# Tuning a minibinder against guanine deaminase

A leucine near the very start of the guanine deaminase chain offers a hydrophobic side chain at one end of this binding site. The rest of the site includes a helix rich in charged residues and the neighbouring strand and loops.

Target sequence: MLDFMNIAVEEARKGALLGHGGPFGACVVKDGKLISVAHNNVLKTNDPTLHAEMLAISEAARKLGRFDLSDCELYTSCEPCPMCLGAIYWARISKVYYAADRDDAAKAGFDDKKFYEDMGRGKCPEGVQMVQVDKKKALAAFQAWLEKPDRTVY

The starting minibinder had 66 residues and met the target with two helices.

Starting sequence: SKARELQLVADGEEVVMDKLKRNANEAIALAKNAGDKRRTREAQRFLEREKALVRAKFMRAALRVL

The two are predicted to dock like this:
């Protein structure tokens, strides 16, 4: 059986050495089969959402031709940040293995722990203001969705 | 079965190797396009070293199945 955590950790090392982003790697596994492997691409792309988990999940969904990964496991070199945890929820992944934790990430200069702490107290990081506008306009799109006879709920 | 496990190892190696080659070849091309000979050589050596490590690791995984 493959050592999937080692595959994720080695991917993290390669990505960091290539200058693509912080030292984070992940892979998605289905029934013992390695489906995808990815590392952080934030510095390479200037896309702040391209964490290892985001890319591994996105690639696995594309390869499997579906958005439901409930039969998959995620191996990630470090505890997912709140963004990636949200992606795990949307993918319906029920098992996540991680090695380093948010305290280790903080020591390396990454804000995962701070984000979790702020969200636990009902705050957004860095004072994000949440302003609701034009609710009625947005609900029209929801009504169109509800009236679509072949809509796929997910 | 041992045959199925060996196939999973081979498939896994292909996924890892494809990702490595894509990333490293992109780095080589960027360094060449920038005229940076030192960075080009470093990226080429990185690719060859990492290919050897991937092959060795997956060979050991295959041998553990046998």
């Amino acid at each position: 059986m493959l050592d999937f955590m080692n595959i994720a950790v080695e991917e993290a090392r390669k990505g960091a050495l290539l200058g693509h982003g912080g030292p984070f790697g992940a892979c998605v596994v289905k029934d013992g089969k390695l489906i995808s492997v990815a590392h952080n691409n934030v510095l390479k792309t200037n896309d702040p959402t391209l964490h290892a988990e985001m890319l591994a999940i996105s690639e696995a969904a594309r390869k499997l031709g579906r958005f439901d990964l409930s039969d998959c496991e995620l191996y990630t070199s470090c505890e997912p940040c709140p963004m990636c945890l949200g992606a795990i929820y949307w993918a319906r992944i029920s098992k996540v293995y991680y090695a380093a934790d948010r305290d280790d990430a903080a020591k390396a200069g990454f804000d995962d722990k701070k984000f979790y702490e702020d969200m636990g107290r009902g705050k957004c990081p860095e004072g994000v203001q949440m302003v609701q506008v034009d609710k009625k306009k947005a609900l029209a799109a929801f009504q169109a969705w509800l009236e679509k006879p072949d809509r796929t709920v997910y | 079965s041992k045959a199925r496990e060996l196939q999973l190892v081979a498939d896994g190696e292909e996924v890892v190797m494809d990702k490595l080659k894509r990333n490293a070849n992109e780095a080589i091309a960027l360094a060449k396009n920038a005229g940076d000979k030192r960075r080009t050589r470093e990226a080429q050596r990185f690719l060859e070293r990492e290919k050897a490590l991937v092959r060795a690791k997956f060979m050991r995984a295959a041998l553990r199945v046998l």

All structures and binding changes described here were computed, and none was measured in the lab. Each mutant was made from the best design so far and compared with it. Replacements always refer to the binder.

## L53R

L53, on the binder's second helix, only grazed target R13. The L53R mutant was predicted to be a stronger binder than the starting design and was carried forward.

The arginine formed a salt bridge with target E10 and lay against R13 despite their like charges. A long, polar side chain probably suited this charged surface better than leucine did.

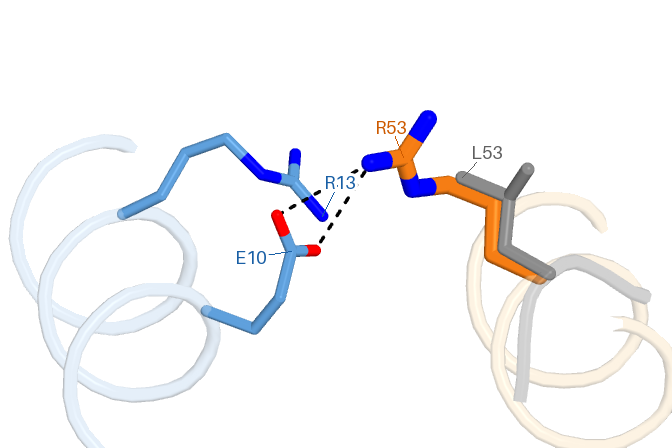
L53R beside target E10 and R13, with the old side chain gray, the new one orange and target residues blue. In every panel, a dashed line is a polar contact in that particular model; only those that persist from model to model count as bonds in the text.

## G12A, R22S and K57S

G12, on the first helix, brushed target L2 and L34. R22 had no lasting target contact, and K57, on the second helix, rested against target E10. In this mutant, the modelled association was stronger, and all three replacements were kept.

A12 settled against target L2 and L34, S22 made no stable contact, and S57 skimmed target N6. Alanine may have filled a small hydrophobic gap and steadied the helix, but no replacement can be credited individually.

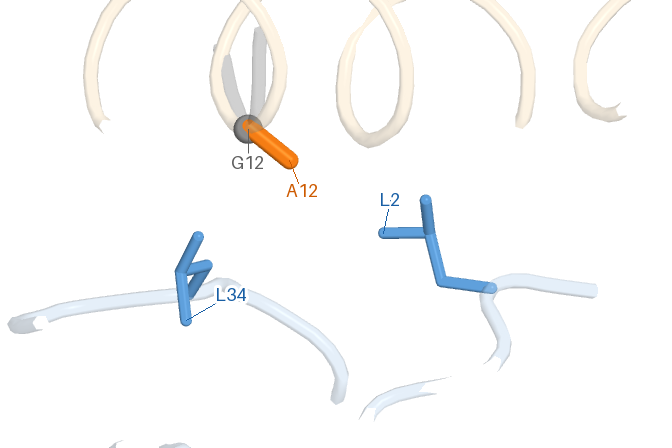
G12A beside target L2 and L34.

## N23D

N23, on the first helix, lay against target H20. Predicted binding was enhanced by N23D, which joined the best design so far.

D23 kept that contact but sat near the like charge of target E11. Meanwhile, binder K19 exchanged its bonds to target E59 and the V37 backbone for a salt bridge with E11 and a hydrogen bond to H39. This rearrangement may have outweighed the repulsion.

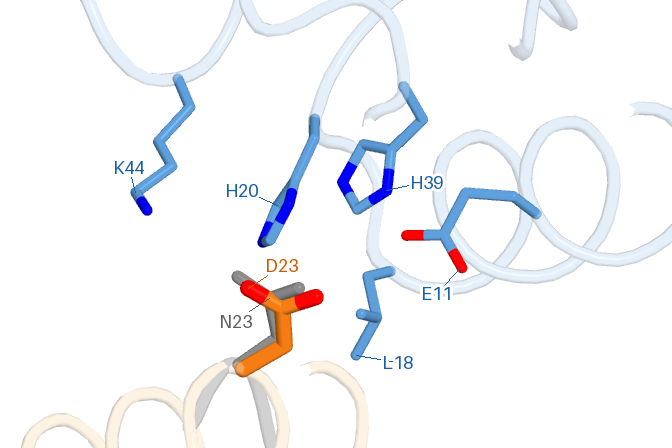
N23D among target E11, L18, H20, H39 and K44.

## A61E

A61, late in the second helix, just reached target L2. The A61E mutant was about level with the best design so far in predicted binding and was not kept.

The glutamate pressed against L2 but approached the negative target D3, and binder A12 lost its packing with L2. These effects may have cancelled.

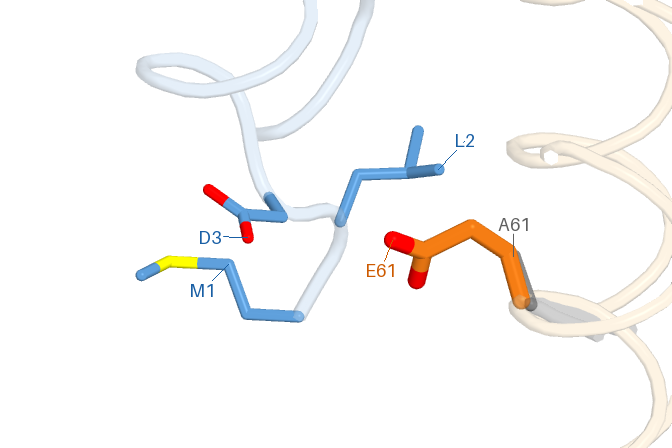
A61E near target M1, L2 and D3.

## E5M, E50Y and R64K

E5 and R64, at opposite ends of the binder chain, grazed target M1. E50, on the second helix, formed a salt bridge with target R13, leaned on K14 and lay near E10. In this mutant, the computed association was weaker, so the replacements were dropped.

M5 and K64 still only grazed M1. Y50 kept the K14 contact but made a hydrogen bond to R13 in place of the salt bridge. Losing that charge pair is a plausible cause, although it was not tested alone.

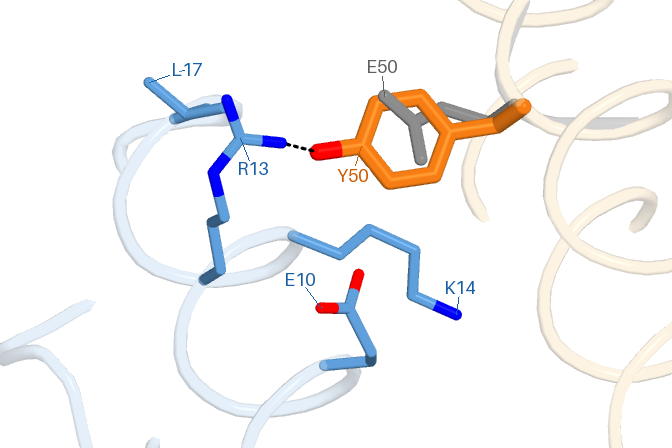
E50Y with target E10, R13, K14 and L17.

## K19Y

K19, on the first helix, paired with target E11, rested on V37 and hydrogen-bonded to H39. Predicted binding was greatly diminished by K19Y, and lysine stayed.

The ring lay across target E11, V37, A38 and H39 and hydrogen-bonded to the H39 backbone. This broader contact apparently could not replace a positive charge near two acids, target E11 and binder D23.

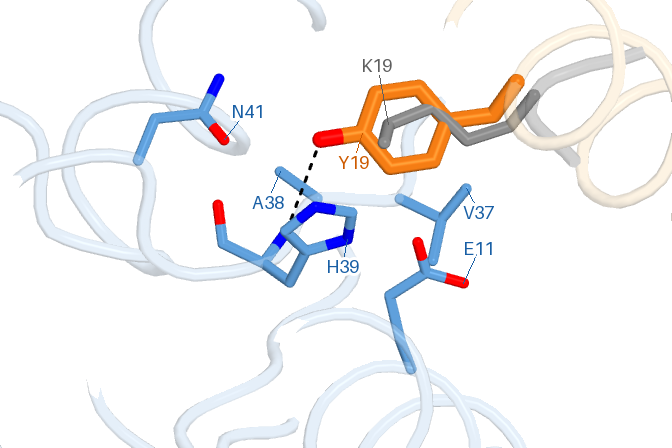
K19Y with target E11, V37, A38, H39 and N41.

## A61D

A61, with its faint contact to target L2, was next changed to aspartate. The A61D mutant was predicted to bind much like the best design so far and was set aside.

D61 sat against L2, and binder S57 gained a hydrogen bond to target N6. Neither added contact brought an evident benefit.

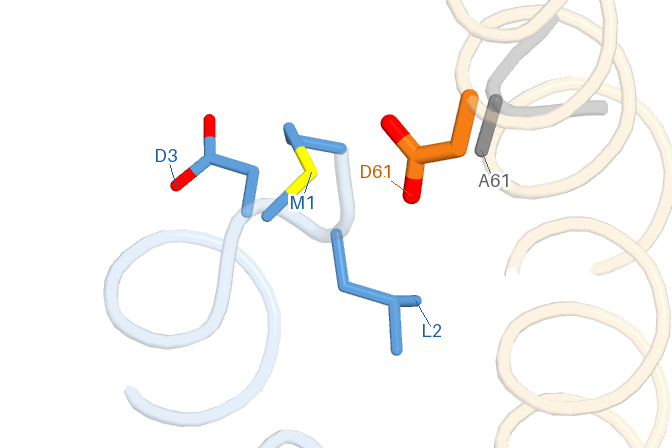
A61D near target M1, L2 and D3.

## F58K

F58, on the second helix, covered target L2 and I7. In the F58K mutant, the modelled hold on the target was weaker, so phenylalanine remained.

The lysine found no lasting partner on the target. Removing the ring probably left this hydrophobic patch less well buried.

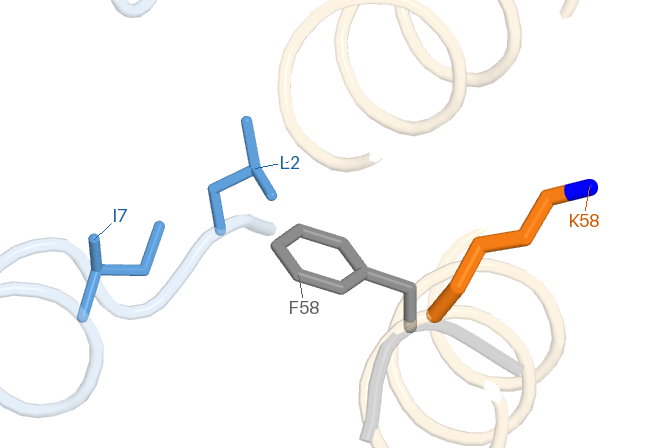
F58K beside target L2 and I7.

## F46H

F46, on the second helix, nestled against target K14, L17 and L18. Computed binding was sharply diminished by F46H, which was discarded.

Histidine kept no stable target contact, and binder E50 also lost its packing with K14. The smaller, more polar ring was probably a poor match for two leucines and the hydrocarbon stem of a lysine.

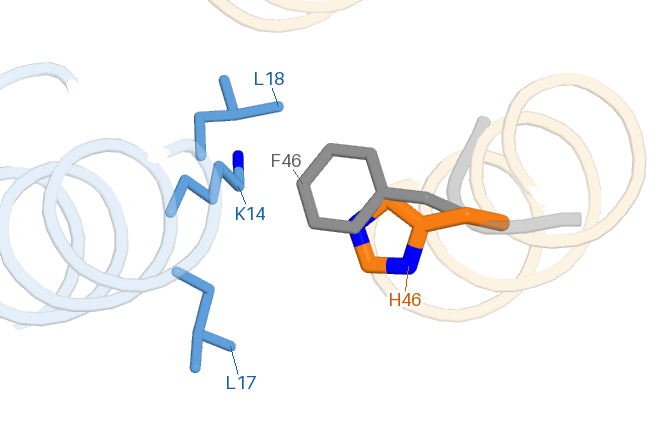
F46H beside target K14, L17 and L18.

## A61K

Lysine next replaced A61, which lightly touched target L2. The A61K mutant was predicted to be a weaker binder than the best design so far and was not kept.

K61 lay against L2, as both acidic replacements had. Positive charge may be less welcome here, but the contacts do not explain why.

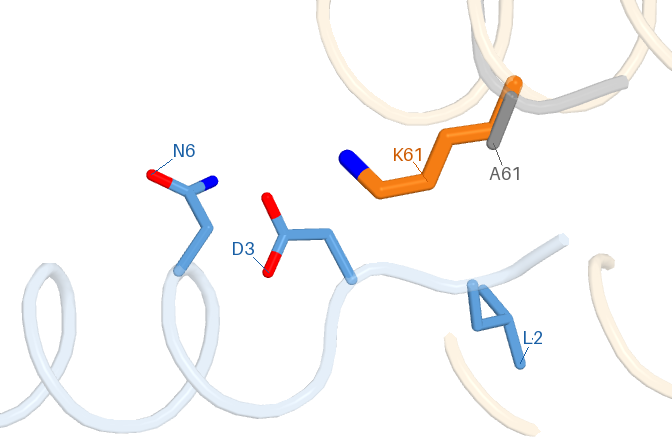
A61K near target L2, D3 and N6.

## L8I

L8, early in the first helix, rested on target G32 and K33. In the L8I mutant, the predicted association was about as strong as before, and leucine was retained.

Isoleucine kept only the K33 contact, and binder R4 lost its hydrogen bond to the target D31 backbone. This edge seemed to tolerate a modest change in shape.

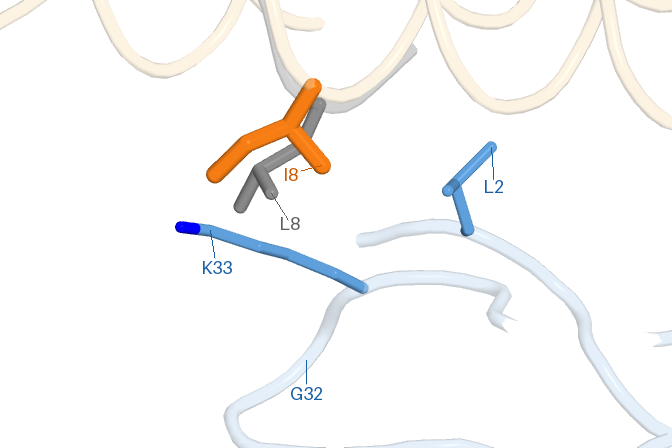
L8I with target L2, G32 and K33.

## R53K

R53 formed a salt bridge with target E10 and lay along R13. Modelled binding was essentially unaffected by R53K, and arginine stayed.

Lysine remained near R13 without the salt bridge or the packing. The earlier gain from L53R may therefore have owed more to positive charge, or to removing leucine, than to that particular bridge.

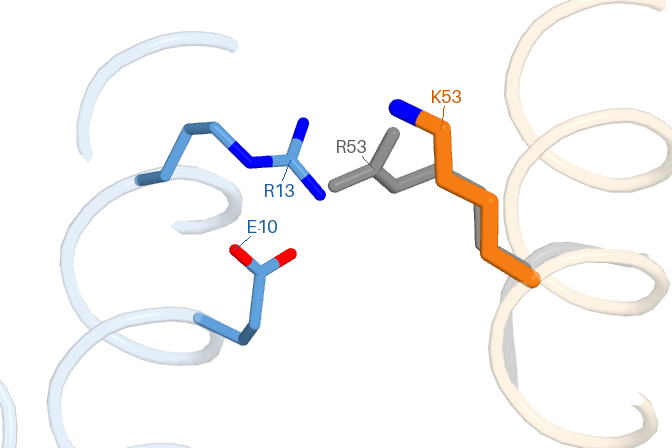
R53K beside target E10 and R13.

## A12M

A12 fitted against target L2 and L34. The A12M mutant was predicted to be a far weaker binder and was dropped.

Methionine also reached target F4 and I7, but binder R4, L8 and F58 lost their respective contacts with target D31, G32 and L2. The larger side chain probably wedged the surrounding surfaces apart.

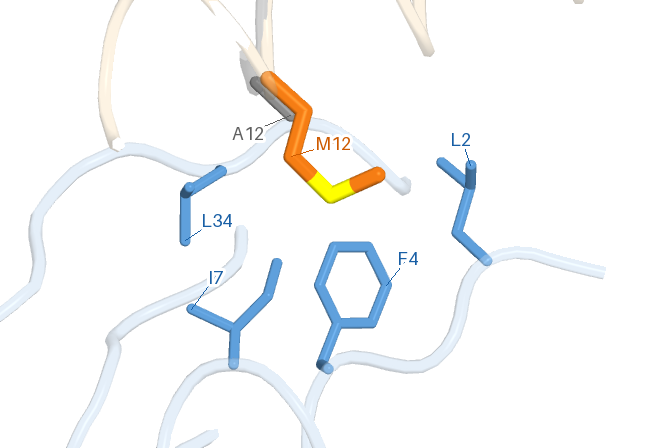
A12M among target L2, F4, I7 and L34.

## A12L, D23E and F46Y

A12 contacted target L2 and L34, D23 lay against target H20 near E11, and F46 covered target K14, L17 and L18. In this mutant, the computed association was far weaker, and nothing was carried forward.

The binder could not be placed reliably on the target, so its new contacts are unknown. Crowding at position 12 would fit the methionine result, but any of the replacements could have contributed.

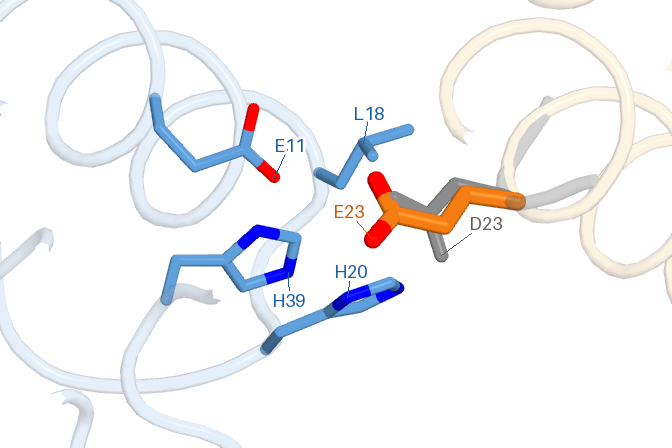
D23E with target E11, L18, H20 and H39, shown with the mutant laid onto the earlier design's pose.

## L8W, A12L and V65Y

L8 met target G32 and K33, A12 met target L2 and L34, and V65, at the end of the second helix, had no persistent target partner. Predicted binding was greatly diminished by this combination, which was discarded.

W8 hydrogen-bonded to the G32 backbone, L12 spread across target L2, F4, K33 and L34, and Y65 still lacked a partner. Binder R4 lost its bond to target D31, and F58 its contact with target I7. Bulk at position 12 was again a suspect, though not an isolated one.

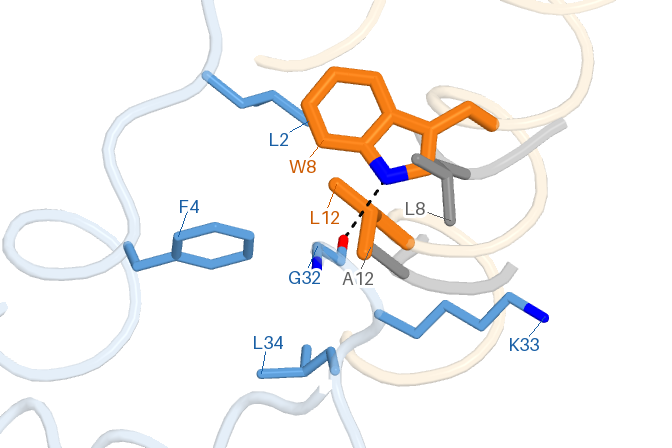
A12L and L8W with target L2, F4, G32, K33 and L34.

## L8W, D23S and E26S

On the first helix, L8 touched target G32 and K33, D23 leaned on target H20, and E26 formed a salt bridge with target K44. This mutant was predicted to be a far weaker binder than the best design so far and was not kept.

W8 lay against target D31 and G32, S23 made only glancing contacts, and S26 hydrogen-bonded to K44. Binder K19 returned to target E59, giving up its bonds to E11 and H39. The altered charge pairs, the bulky tryptophan or both may have been responsible.

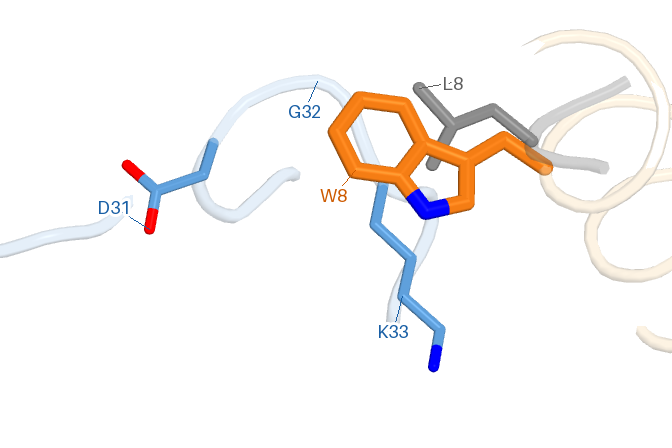
L8W beside target D31, G32 and K33.

## The design with G12A, R22S, N23D, L53R and K57S

The best design overall carried these five replacements. It was predicted to bind far better than the starting design, and its interface was modelled with confidence.

Final sequence: SKARELQLVADAEEVVMDKLKSDANEAIALAKNAGDKRRTREAQRFLEREKARVRASFMRAALRVL

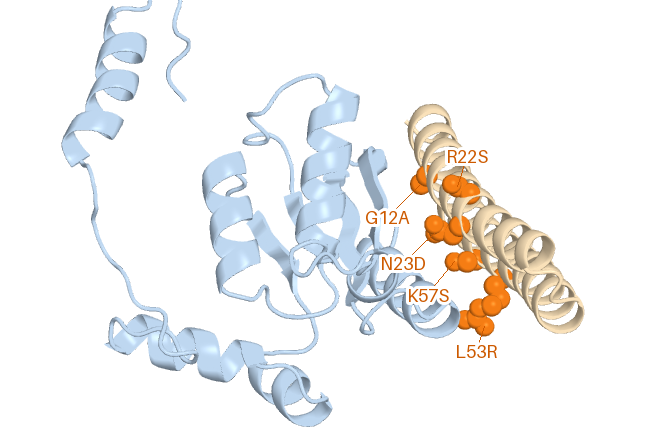
The final complex, with the target pale blue, the binder pale orange and side chains that differ from the start as orange spheres.

## What this target wants from a binder

The predictions favored hydrophobic cover for two target patches. Binder F46 lay over target K14, L17 and L18, while binder V9, A12, V15 and F58 shared the patch formed by target L2, I7 and L34. Phenylalanine was preferred to the polar alternatives tried at 46 and 58. Position 12 called for a small side chain, since every mutant with one larger than alanine fared far worse.

Among the charged contacts, the predictions favored binder K19 together with D23, near target E11, H20 and H39, and either arginine or lysine at 53. Acids at binder positions 26 and 50, facing target K44 and R13, seem worth keeping, although they were changed only in combinations.

At the binder's edges, position 8 accepted leucine or isoleucine, and position 61 accepted alanine or an acid but disfavored lysine. The changes to avoid most, judging by predicted binding, were adding bulk at 12, trading the charge at 19 for an aromatic ring, and making the ring at 46 more polar.